Peptide deformylase, the enzyme that removes the formyl group from newly made proteins, poses a mixed chemical problem. Its cleft combines hydrophobic side chains with exposed backbone groups that need hydrogen-bond partners, while the surrounding loops and helices carry many charges. A binder has to fit the greasy surfaces and compensate the polar groups it takes out of water.

The target sequence is: MVYPIRLYGDPVLRRKARPVEDFSGIKRLAEDMLETMFEAKGVGLAAPQIGLSQRLFVAVEYADEPEGEEERPLRELVRRVYVVANPVITYREGLVEGTEGCLSLPGLYSEEVPRAERIRVEYQDEEGRGRVLELEGYMARVFQHEIDHLDGILFFERLPKPKREAFLEANRAELVRFQKEARALLKELSQG

The starting design, a helical minibinder of 88 residues, is: MFSPGFFRRSIRIQKELKDILKNPEISEETRAIIEEVLYVLFRDTRRLYRALKRLVELYEEEGLDPDIYRQLKRMLRMVRAQVAADDQ

The predicted pose of the binder on its target:
Amino acid sequence: MVYPIRLYGDPVLRRKARPVEDFSGIKRLAEDMLETMFEAKGVGLAAPQIGLSQRLFVAVEYADEPEGEEERPLRELVRRVYVVANPVITYREGLVEGTEGCLSLPGLYSEEVPRAERIRVEYQDEEGRGRVLELEGYMARVFQHEIDHLDGILFFERLPKPKREAFLEANRAELVRFQKEARALLKELSQG
Amino acid sequence: MFSPGFFRRSIRIQKELKDILKNPEISEETRAIIEEVLYVLFRDTRRLYRALKRLVELYEEEGLDPDIYRQLKRMLRMVRAQVAADDQ
């Protein structure tokens, strides 16, 4: 099942998501979240982005491809799938800036988003089993981005205040447009 | 987050198309299709496929910049492959 992705302005993106306590449906939900993510050409997707205020996200590692191999669909490039419930970052080291964009802010991005270079995360998988994972580089960035969604934090809020204010001003028209679209989607869903 | 390969290519296309919109000499039809591509580039893959196909056809007719034409065709191939996979 493919869910509509919630846009900036939907209140669900600003809530602190609730812990996952009942795992009986999580495998099915994660499969739907992965399908939704692949259709949107994502590397990660958090449950609030599909309107579910739960501490759950999915992410993948894609194989590296040489330039010019853009004809292969993303699903065929997957090396590893992560289903991550109730994550807690227990250790952070380093600080690096990098490029981030969000499926909930289509077309907006920043090249200066600061993240820890290395993290240790404790979480539960789709069956509720405890896992410990140490990540660095790009996947550490992805996990930090998706965990922020569970706390109602969007990537531009990680920018230092002057840069965050500049981002908001530069993108004001698009952000207003997203808010209007978010309200329209909520109205449509309540009528359905 | 968006996948890194798609995201990097899409940002490049976005910047180049926005620059083209600054040129007052492009036709109204070309302008409208570019605006549609920009709107759907990070949203709807099927609409993007249709808009890109249309834009590539218009660029062939108008003989515009070969570099952007090549980039648009590359994106069109990728999006076509994605749509085909989603249909399976």

All structures and binding outcomes here are computer predictions, not measurements.

In the starting model, the binder's N-terminus lies in the cleft. Binder M1 makes backbone hydrogen bonds to target V43, G44 and E146, and binder F2 rests against target C102 and L103. Helix 1, the region around the end of helix 2, and helix 4 meet the surrounding surface. Each step edits the running best, initially this design.

The first step is Q82→Y in helix 4, where the glutamine hydrogen-bonds to the backbone of target F38 and L74. Predicted affinity is about the same, and the edit is dropped. The tyrosine lies against target K41, P73 and L74, so added packing may roughly repay the lost hydrogen bonds.

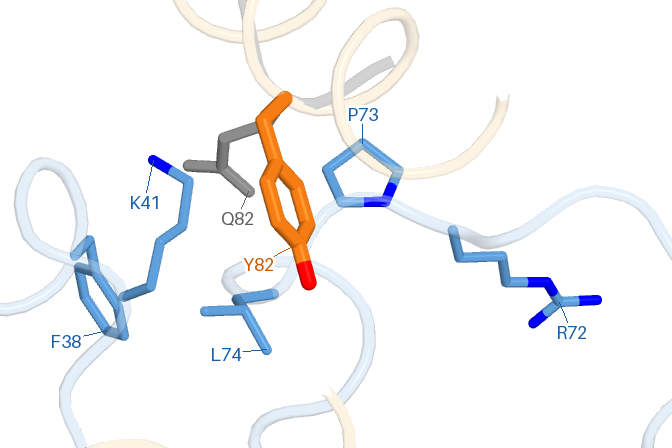
Q82→Y, with the old side chain in gray, the new one in orange, and target F38, K41, R72, P73 and L74 in blue. Each close-up shows one of several predicted models, with close polar atoms joined by dashes; the text follows the consensus of the predictions, so the two can differ.

Next, R43→N changes a binder loop arginine that leans on target P106 and forms a salt bridge with target E181. The edit is predicted to weaken binding and is discarded. Asparagine still reaches the proline, but it is short and neutral, and the missing salt bridge is the likely cost.

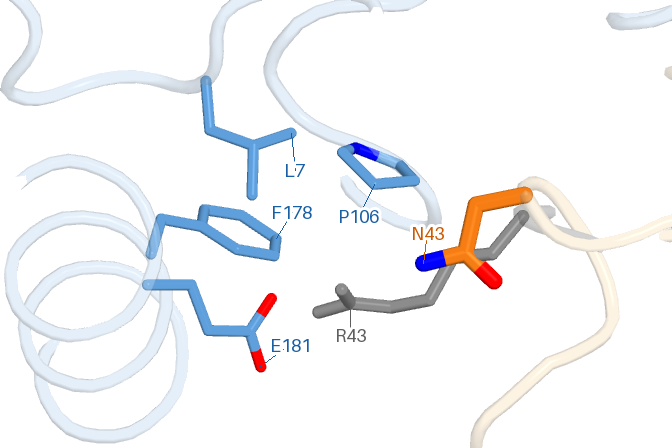
R43→N beside target L7, P106, F178 and E181.

M78→Q replaces a helix 4 methionine that only grazes target E71. Predicted affinity rises, and this becomes the running best. The glutamine has no lasting contact with the target, although elsewhere binder Y39 settles against target R177 and E181. The local contacts do not explain the gain.

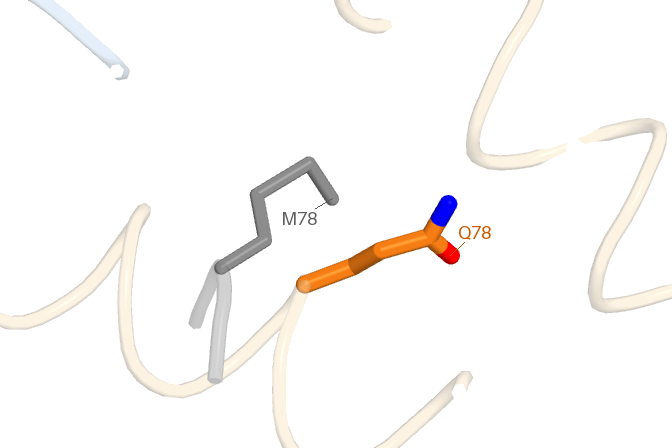
M78→Q, with the old binder laid onto the new pose.

The next step combines M1→Y, S3→Y, K15→L and A81→N. Binder M1 sits among target E100, Y138, V142 and H145, while binder S3 hydrogen-bonds to the backbone of target K41 and touches target Y62 and L74. Binder K15 skims target Y109 and E111, and binder A81 meets target E71. Predicted affinity falls sharply, and none is kept. Both tyrosines retain the backbone bonds, but binder F7 loses its hold on target T99, E100 and G101. Bulky rings may shift how the N-terminus is seated, though no single edit can be blamed.

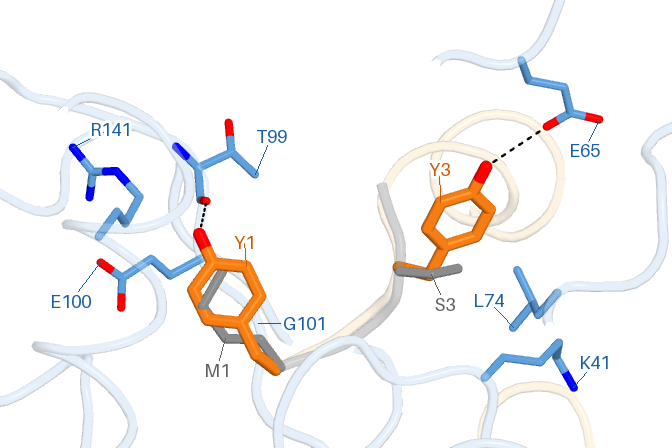
M1→Y and S3→Y among target K41, E65, L74, T99, E100, G101 and R141.

F7→L, T30→I, T45→S and E60→K come together. In helix 1, F7 covers target T99, E100, G101 and Y109. Binder T45 brushes target K41, and the other two have no steady partner. The set is predicted to improve binding and is carried forward. Leucine keeps to target E100 and G101, binder F2 gains a backbone hydrogen bond to that glycine, and binder M1 adds contacts with target V43 and R141. A smaller residue at position 7 may let the N-terminus settle better, but the edit is not isolated.

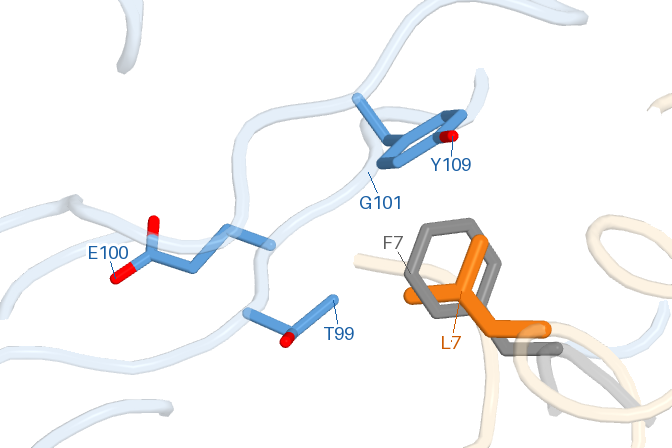
F7→L against target T99, E100, G101 and Y109.

I26→V, Y49→L, E57→R and L58→V alter a loop and helix 3 of the binder, at positions that do not engage the target. Predicted affinity holds level, so the running best stands. The new residues also stay off the interface, and salt bridges that appear from binder R8 and R9 to target E65 bring no evident benefit.

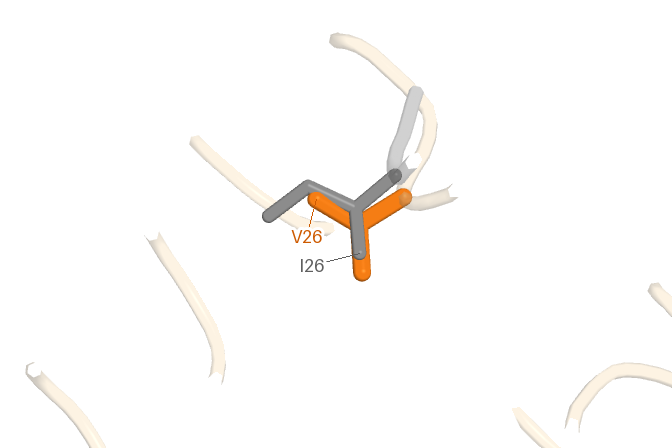
I26→V, with no target residue close enough to draw.

Then come S3→A, S10→N, S45→H and Q82→E. The hydroxyl of binder S3 bonds to the backbone of target K41, a lysine that binder Q82 rests on and binder S45 grazes. Binder S10 has no regular partner. Predicted binding is essentially unchanged, and the set is left behind. Alanine preserves the main-chain bond to the lysine and the contacts with target Y62 and L74, which suggests that the hydroxyl is dispensable.

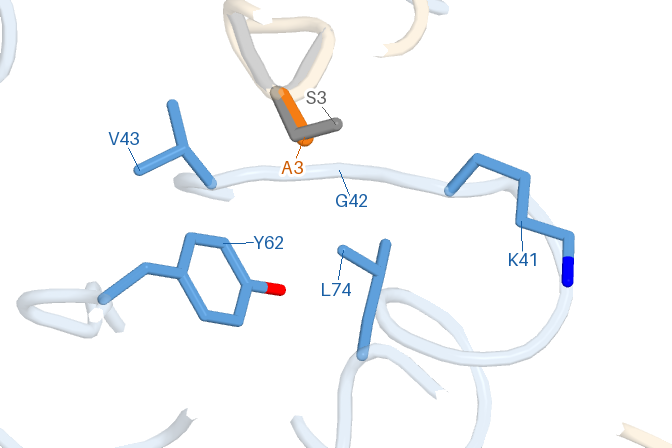
S3→A near target K41, G42, V43, Y62 and L74.

D19→A, V37→I, E57→R and Q78→M all replace binder residues without a stable target contact. Predicted affinity hardly moves, and nothing is adopted. The restored methionine lightly touches target G68 and E71. The earlier advantage of glutamine here may therefore depend on the surrounding sequence, or its loss may be masked by the accompanying edits.

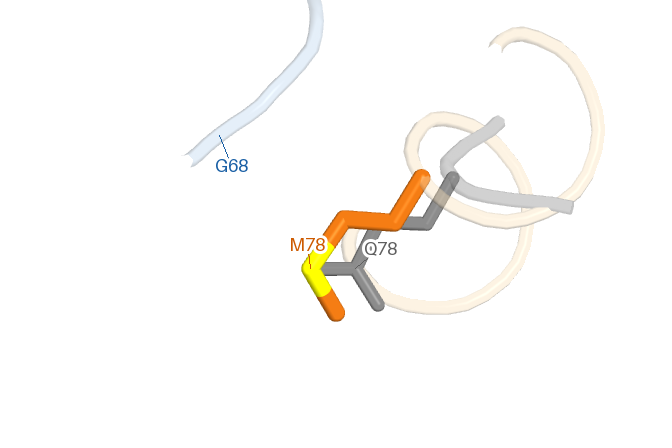
Q78→M near target G68.

Another step makes F2→V, S3→W, F6→W and R43→A. Binder F2 nestles against target G101, C102, L103 and P106, binder S3 and F6 both contact target K41, and binder R43 pairs with target E181. The combination is predicted to impair binding severely and is discarded. The binder can no longer be placed reliably, so its new contacts are unknown. Lost packing at position 2, crowding by the tryptophans and removal of the arginine's charge are all plausible causes.

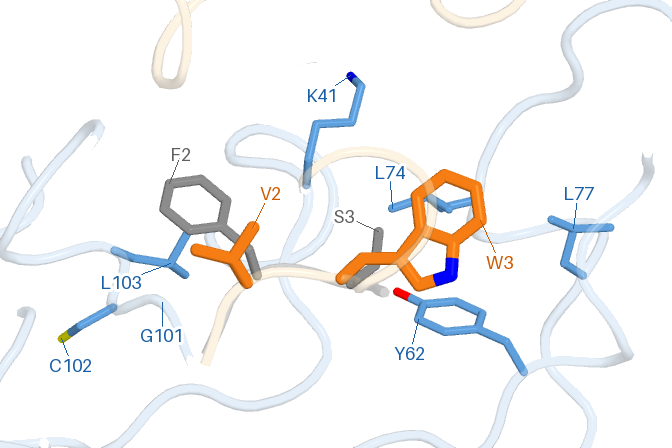
F2→V and S3→W with target K41, Y62, L74, G101, C102 and L103.

F42→L changes a binder loop residue whose ring lies across target P106 and G107. Predicted affinity is lower, and phenylalanine stays. Leucine reaches only the proline, while elsewhere binder L7 leaves target G101 and binder R77 loses its salt bridge to target E69. The cost could be local or could come from these more distant shifts.

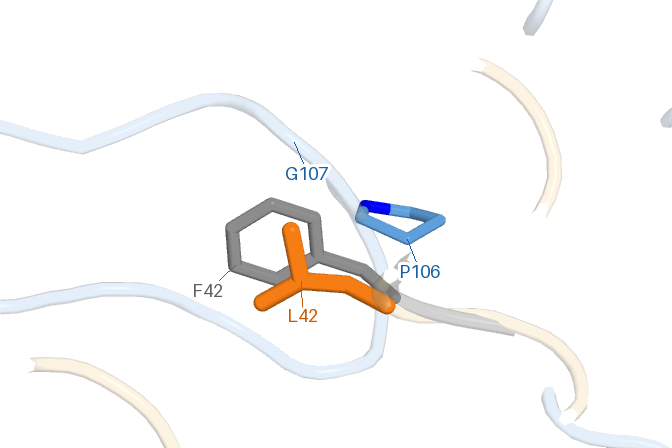
F42→L beside target P106 and G107.

S3→L, F6→D, R43→L and A81→I follow. Binder S3 and F6 lie against target K41, binder R43 meets target P106 and E181, and binder A81 touches target E71. Predicted affinity is far lower, and the edits are dropped. The modelled placement is too uncertain to read contacts from. Like the earlier set containing S3→W, this one enlarges position 3, replaces F6 and removes the binder's R43 charge, so the two may share a cause.

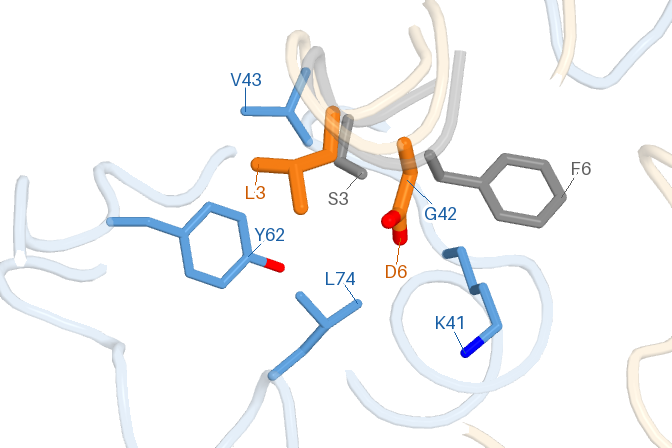
S3→L and F6→D with target K41, G42, V43, Y62 and L74.

E57→R is now tried alone, reversing a charge on helix 3 at a position with no target partner. Predicted binding stays much the same, and the running best is retained. The arginine finds no partner either, so the sign of this charge seems to matter little.

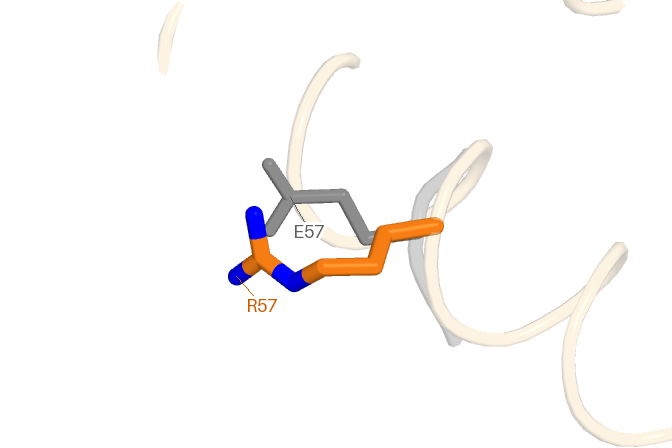
E57→R, with no target residue in drawing range.

S3→A returns with A32→S, E62→R and A81→G. Binder S3 contacts target K41, Y62 and L74, binder A81 contacts target E71, and the other two lie off the interface. There is no appreciable change in predicted affinity, and the set is not kept. Alanine again holds the main-chain bond, while glycine only skims target E70, E71 and P73. This supports the idea that position 3 works mainly through its backbone.

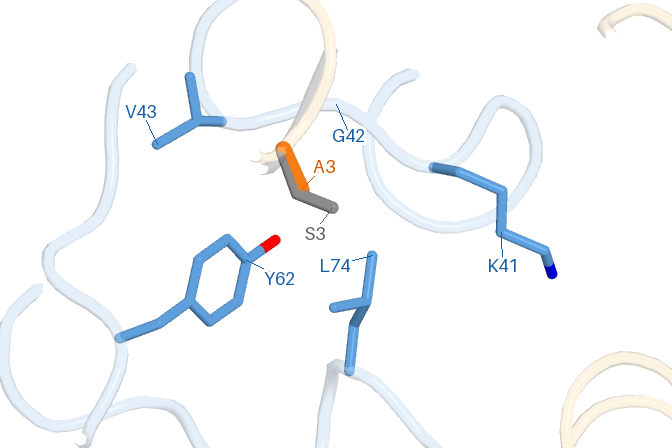
S3→A alongside target K41, G42, V43, Y62 and L74.

L7→F, I30→T, S45→T and Q78→M each restore a starting residue. Binder L7 lies on target E100 and G101, binder S45 brushes target K41, and the others make no persistent contact. The step is predicted to weaken binding greatly and is rejected. Phenylalanine regains target T99 and Y109, and binder T45 hydrogen-bonds to target E39 and K41. However, binder M1 loses its packing with target V43 and R141, and binder F2 loses its backbone bond to target G101. This mirrors the step that introduced leucine, and suggests that seating the N-terminus outweighs extra contacts nearby.

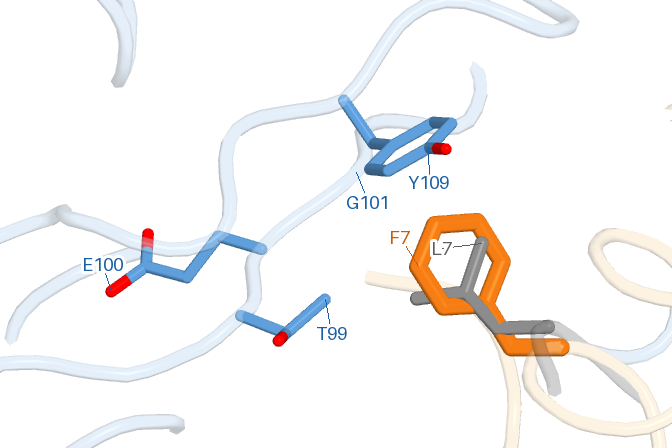
L7→F against target T99, E100, G101 and Y109.

E57→R, L58→V, I68→T and M75→S affect residues of helices 3 and 4 that have no steady hold on the target. Predicted affinity is slightly higher, and all four enter the running best. None of the replacements engages the target, so contacts do not account for this small gain. A subtle adjustment of the helical bundle is possible.

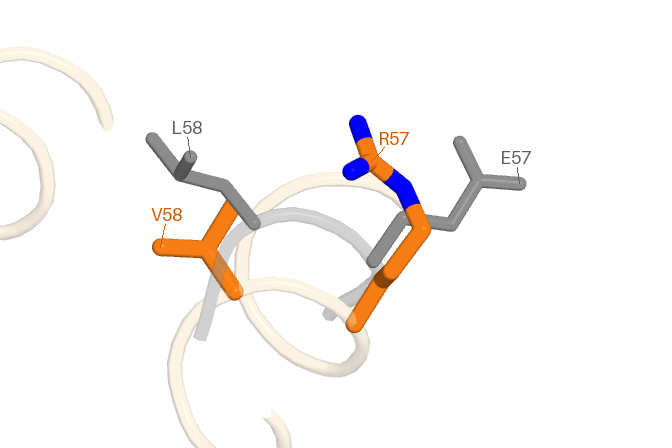
E57→R and L58→V, with no target residue near enough to show.

The following step makes S3→D, P4→R, Q14→M and Y39→G. Binder S3 and Q14 hydrogen-bond to the backbone of target K41 and G107, respectively. Binder P4 rests on target Y138, and binder Y39 lies along target R177 and E181, hydrogen-bonding to the glutamate. Predicted affinity falls, and the set is dropped. The aspartate keeps the main-chain bond and the arginine stays on target Y138, but methionine trades a hydrogen bond for contact with target Y109, and glycine loses everything the tyrosine held. The losses at positions 14 and 39 are the likeliest causes, though neither is tested alone.

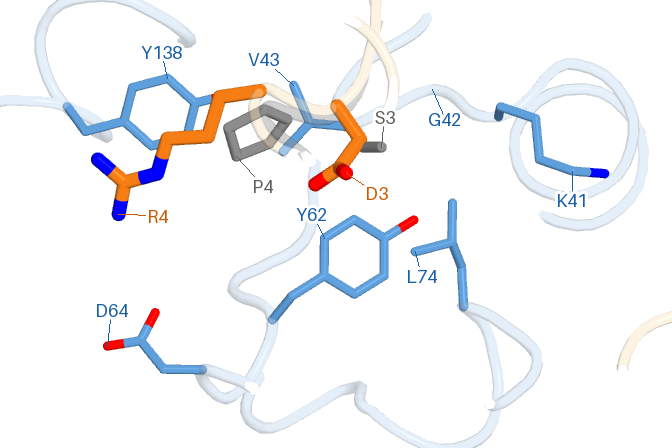
S3→D and P4→R among target K41, Y62, D64, L74 and Y138.

F2→Y, P4→K, E28→P and Q82→E are made together. Binder F2 sits against target G101, C102, L103 and P106, binder P4 against target Y138, and binder Q82 against target K41, while binder E28 has no partner. Predicted affinity is comparable, so the running best is unchanged. Tyrosine reproduces the phenylalanine's contacts, and lysine stays on target Y138. The new glutamate forms a salt bridge with target K41 but approaches target E71, so attraction and repulsion may cancel.

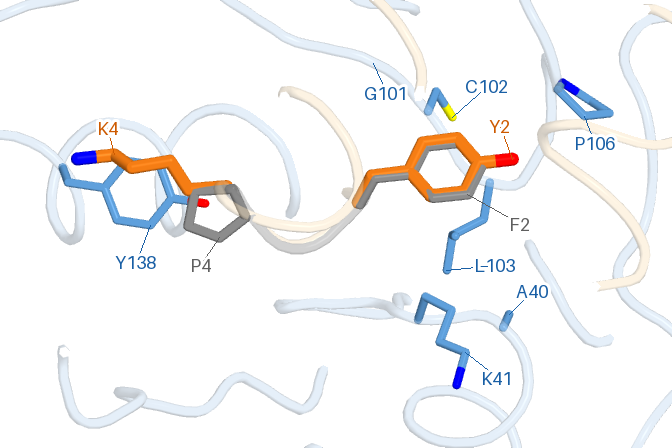
F2→Y and P4→K with target G101, C102, L103, P106 and Y138.

F42→S puts a small polar residue in place of the ring that covers target P106 and G107. Predicted binding is about as strong as before, and the edit is not taken up. Serine touches only the proline, just as leucine did in an earlier running best, so losing target G107 cannot by itself explain leucine's penalty. The contacts leave the difference unresolved.

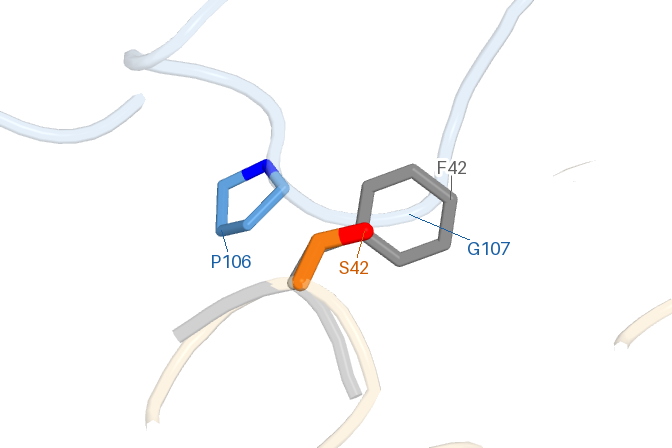
F42→S beside target P106 and G107.

A81→N enlarges the helix 4 alanine that abuts target E71. Predicted affinity stays level, and alanine is retained. Asparagine meets the same glutamate, which gains a hydrogen bond from binder Q78 and loses contact with binder A85. This edge of the interface seems able to exchange contacts at little cost.

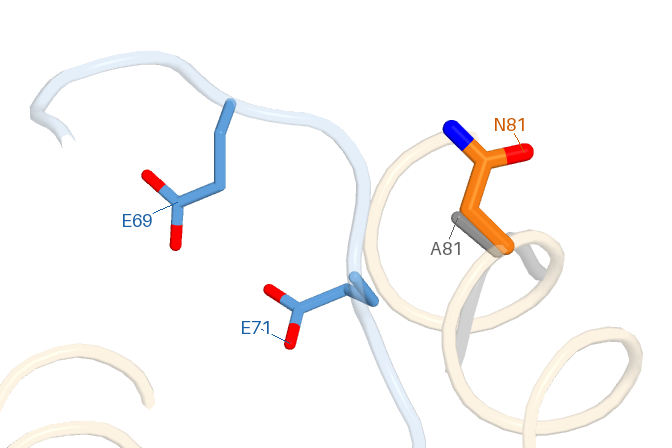
A81→N near target E69 and E71.

The best design overall carries F7→L, T30→I, T45→S, E57→R, L58→V, E60→K, I68→T, M75→S and M78→Q. Its predicted affinity is far higher than that of the starting design, and its interface is modelled with confidence.

Its sequence is: MFSPGFLRRSIRIQKELKDILKNPEISEEIRAIIEEVLYVLFRDSRRLYRALKRLVRVYKEEGLDPDTYRQLKRSLRQVRAQVAADDQ

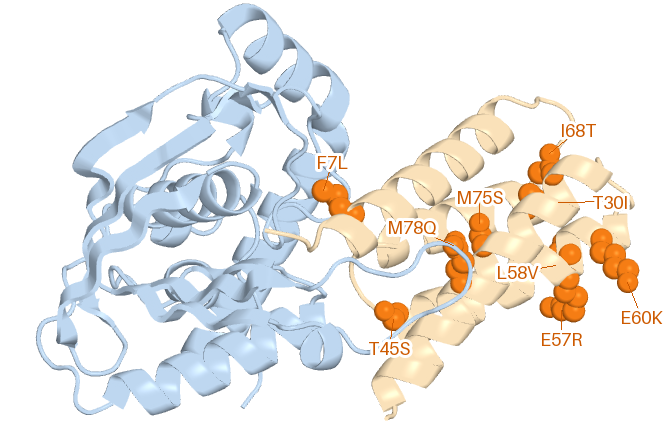
The whole final complex, with the target pale blue, the binder pale orange and the side chains that differ from the start as orange spheres.

What the predictions favor above all is a well-seated N-terminus, with the backbone of binder residues 1 to 3 hydrogen-bonded to target K41, V43, G44, G101 and E146. Methionine at position 1 fills the space by target Y138, V142 and H145. An aromatic ring at position 2, phenylalanine or apparently tyrosine, covers target C102, L103 and P106. Position 3 suits a small residue, serine or alanine. At position 7, designs with leucine are favored over those with phenylalanine, although that exchange always comes with other edits.

Around the cleft, the predictions favor arginine at binder position 43, paired with target E181. With less certainty, they favor tyrosine at 39 against target R177 and E181, glutamine at 14 bonded to the backbone of target G107, and phenylalanine at 6 against target K41. Binder position 42 accepts phenylalanine or serine, though leucine lowers predicted affinity, and positions 81 and 82 tolerate some variety.

The changes to avoid are removing the binder's R43 charge and, judging from combined edits, stripping away its Y39 side chain or putting bulkier hydrophobic residues at positions 1 and 3. Extra salt bridges to the target's acidic loop around E65 to E71 bring no clear predicted gain, so they are a poor trade for anything that disturbs the fit in the cleft.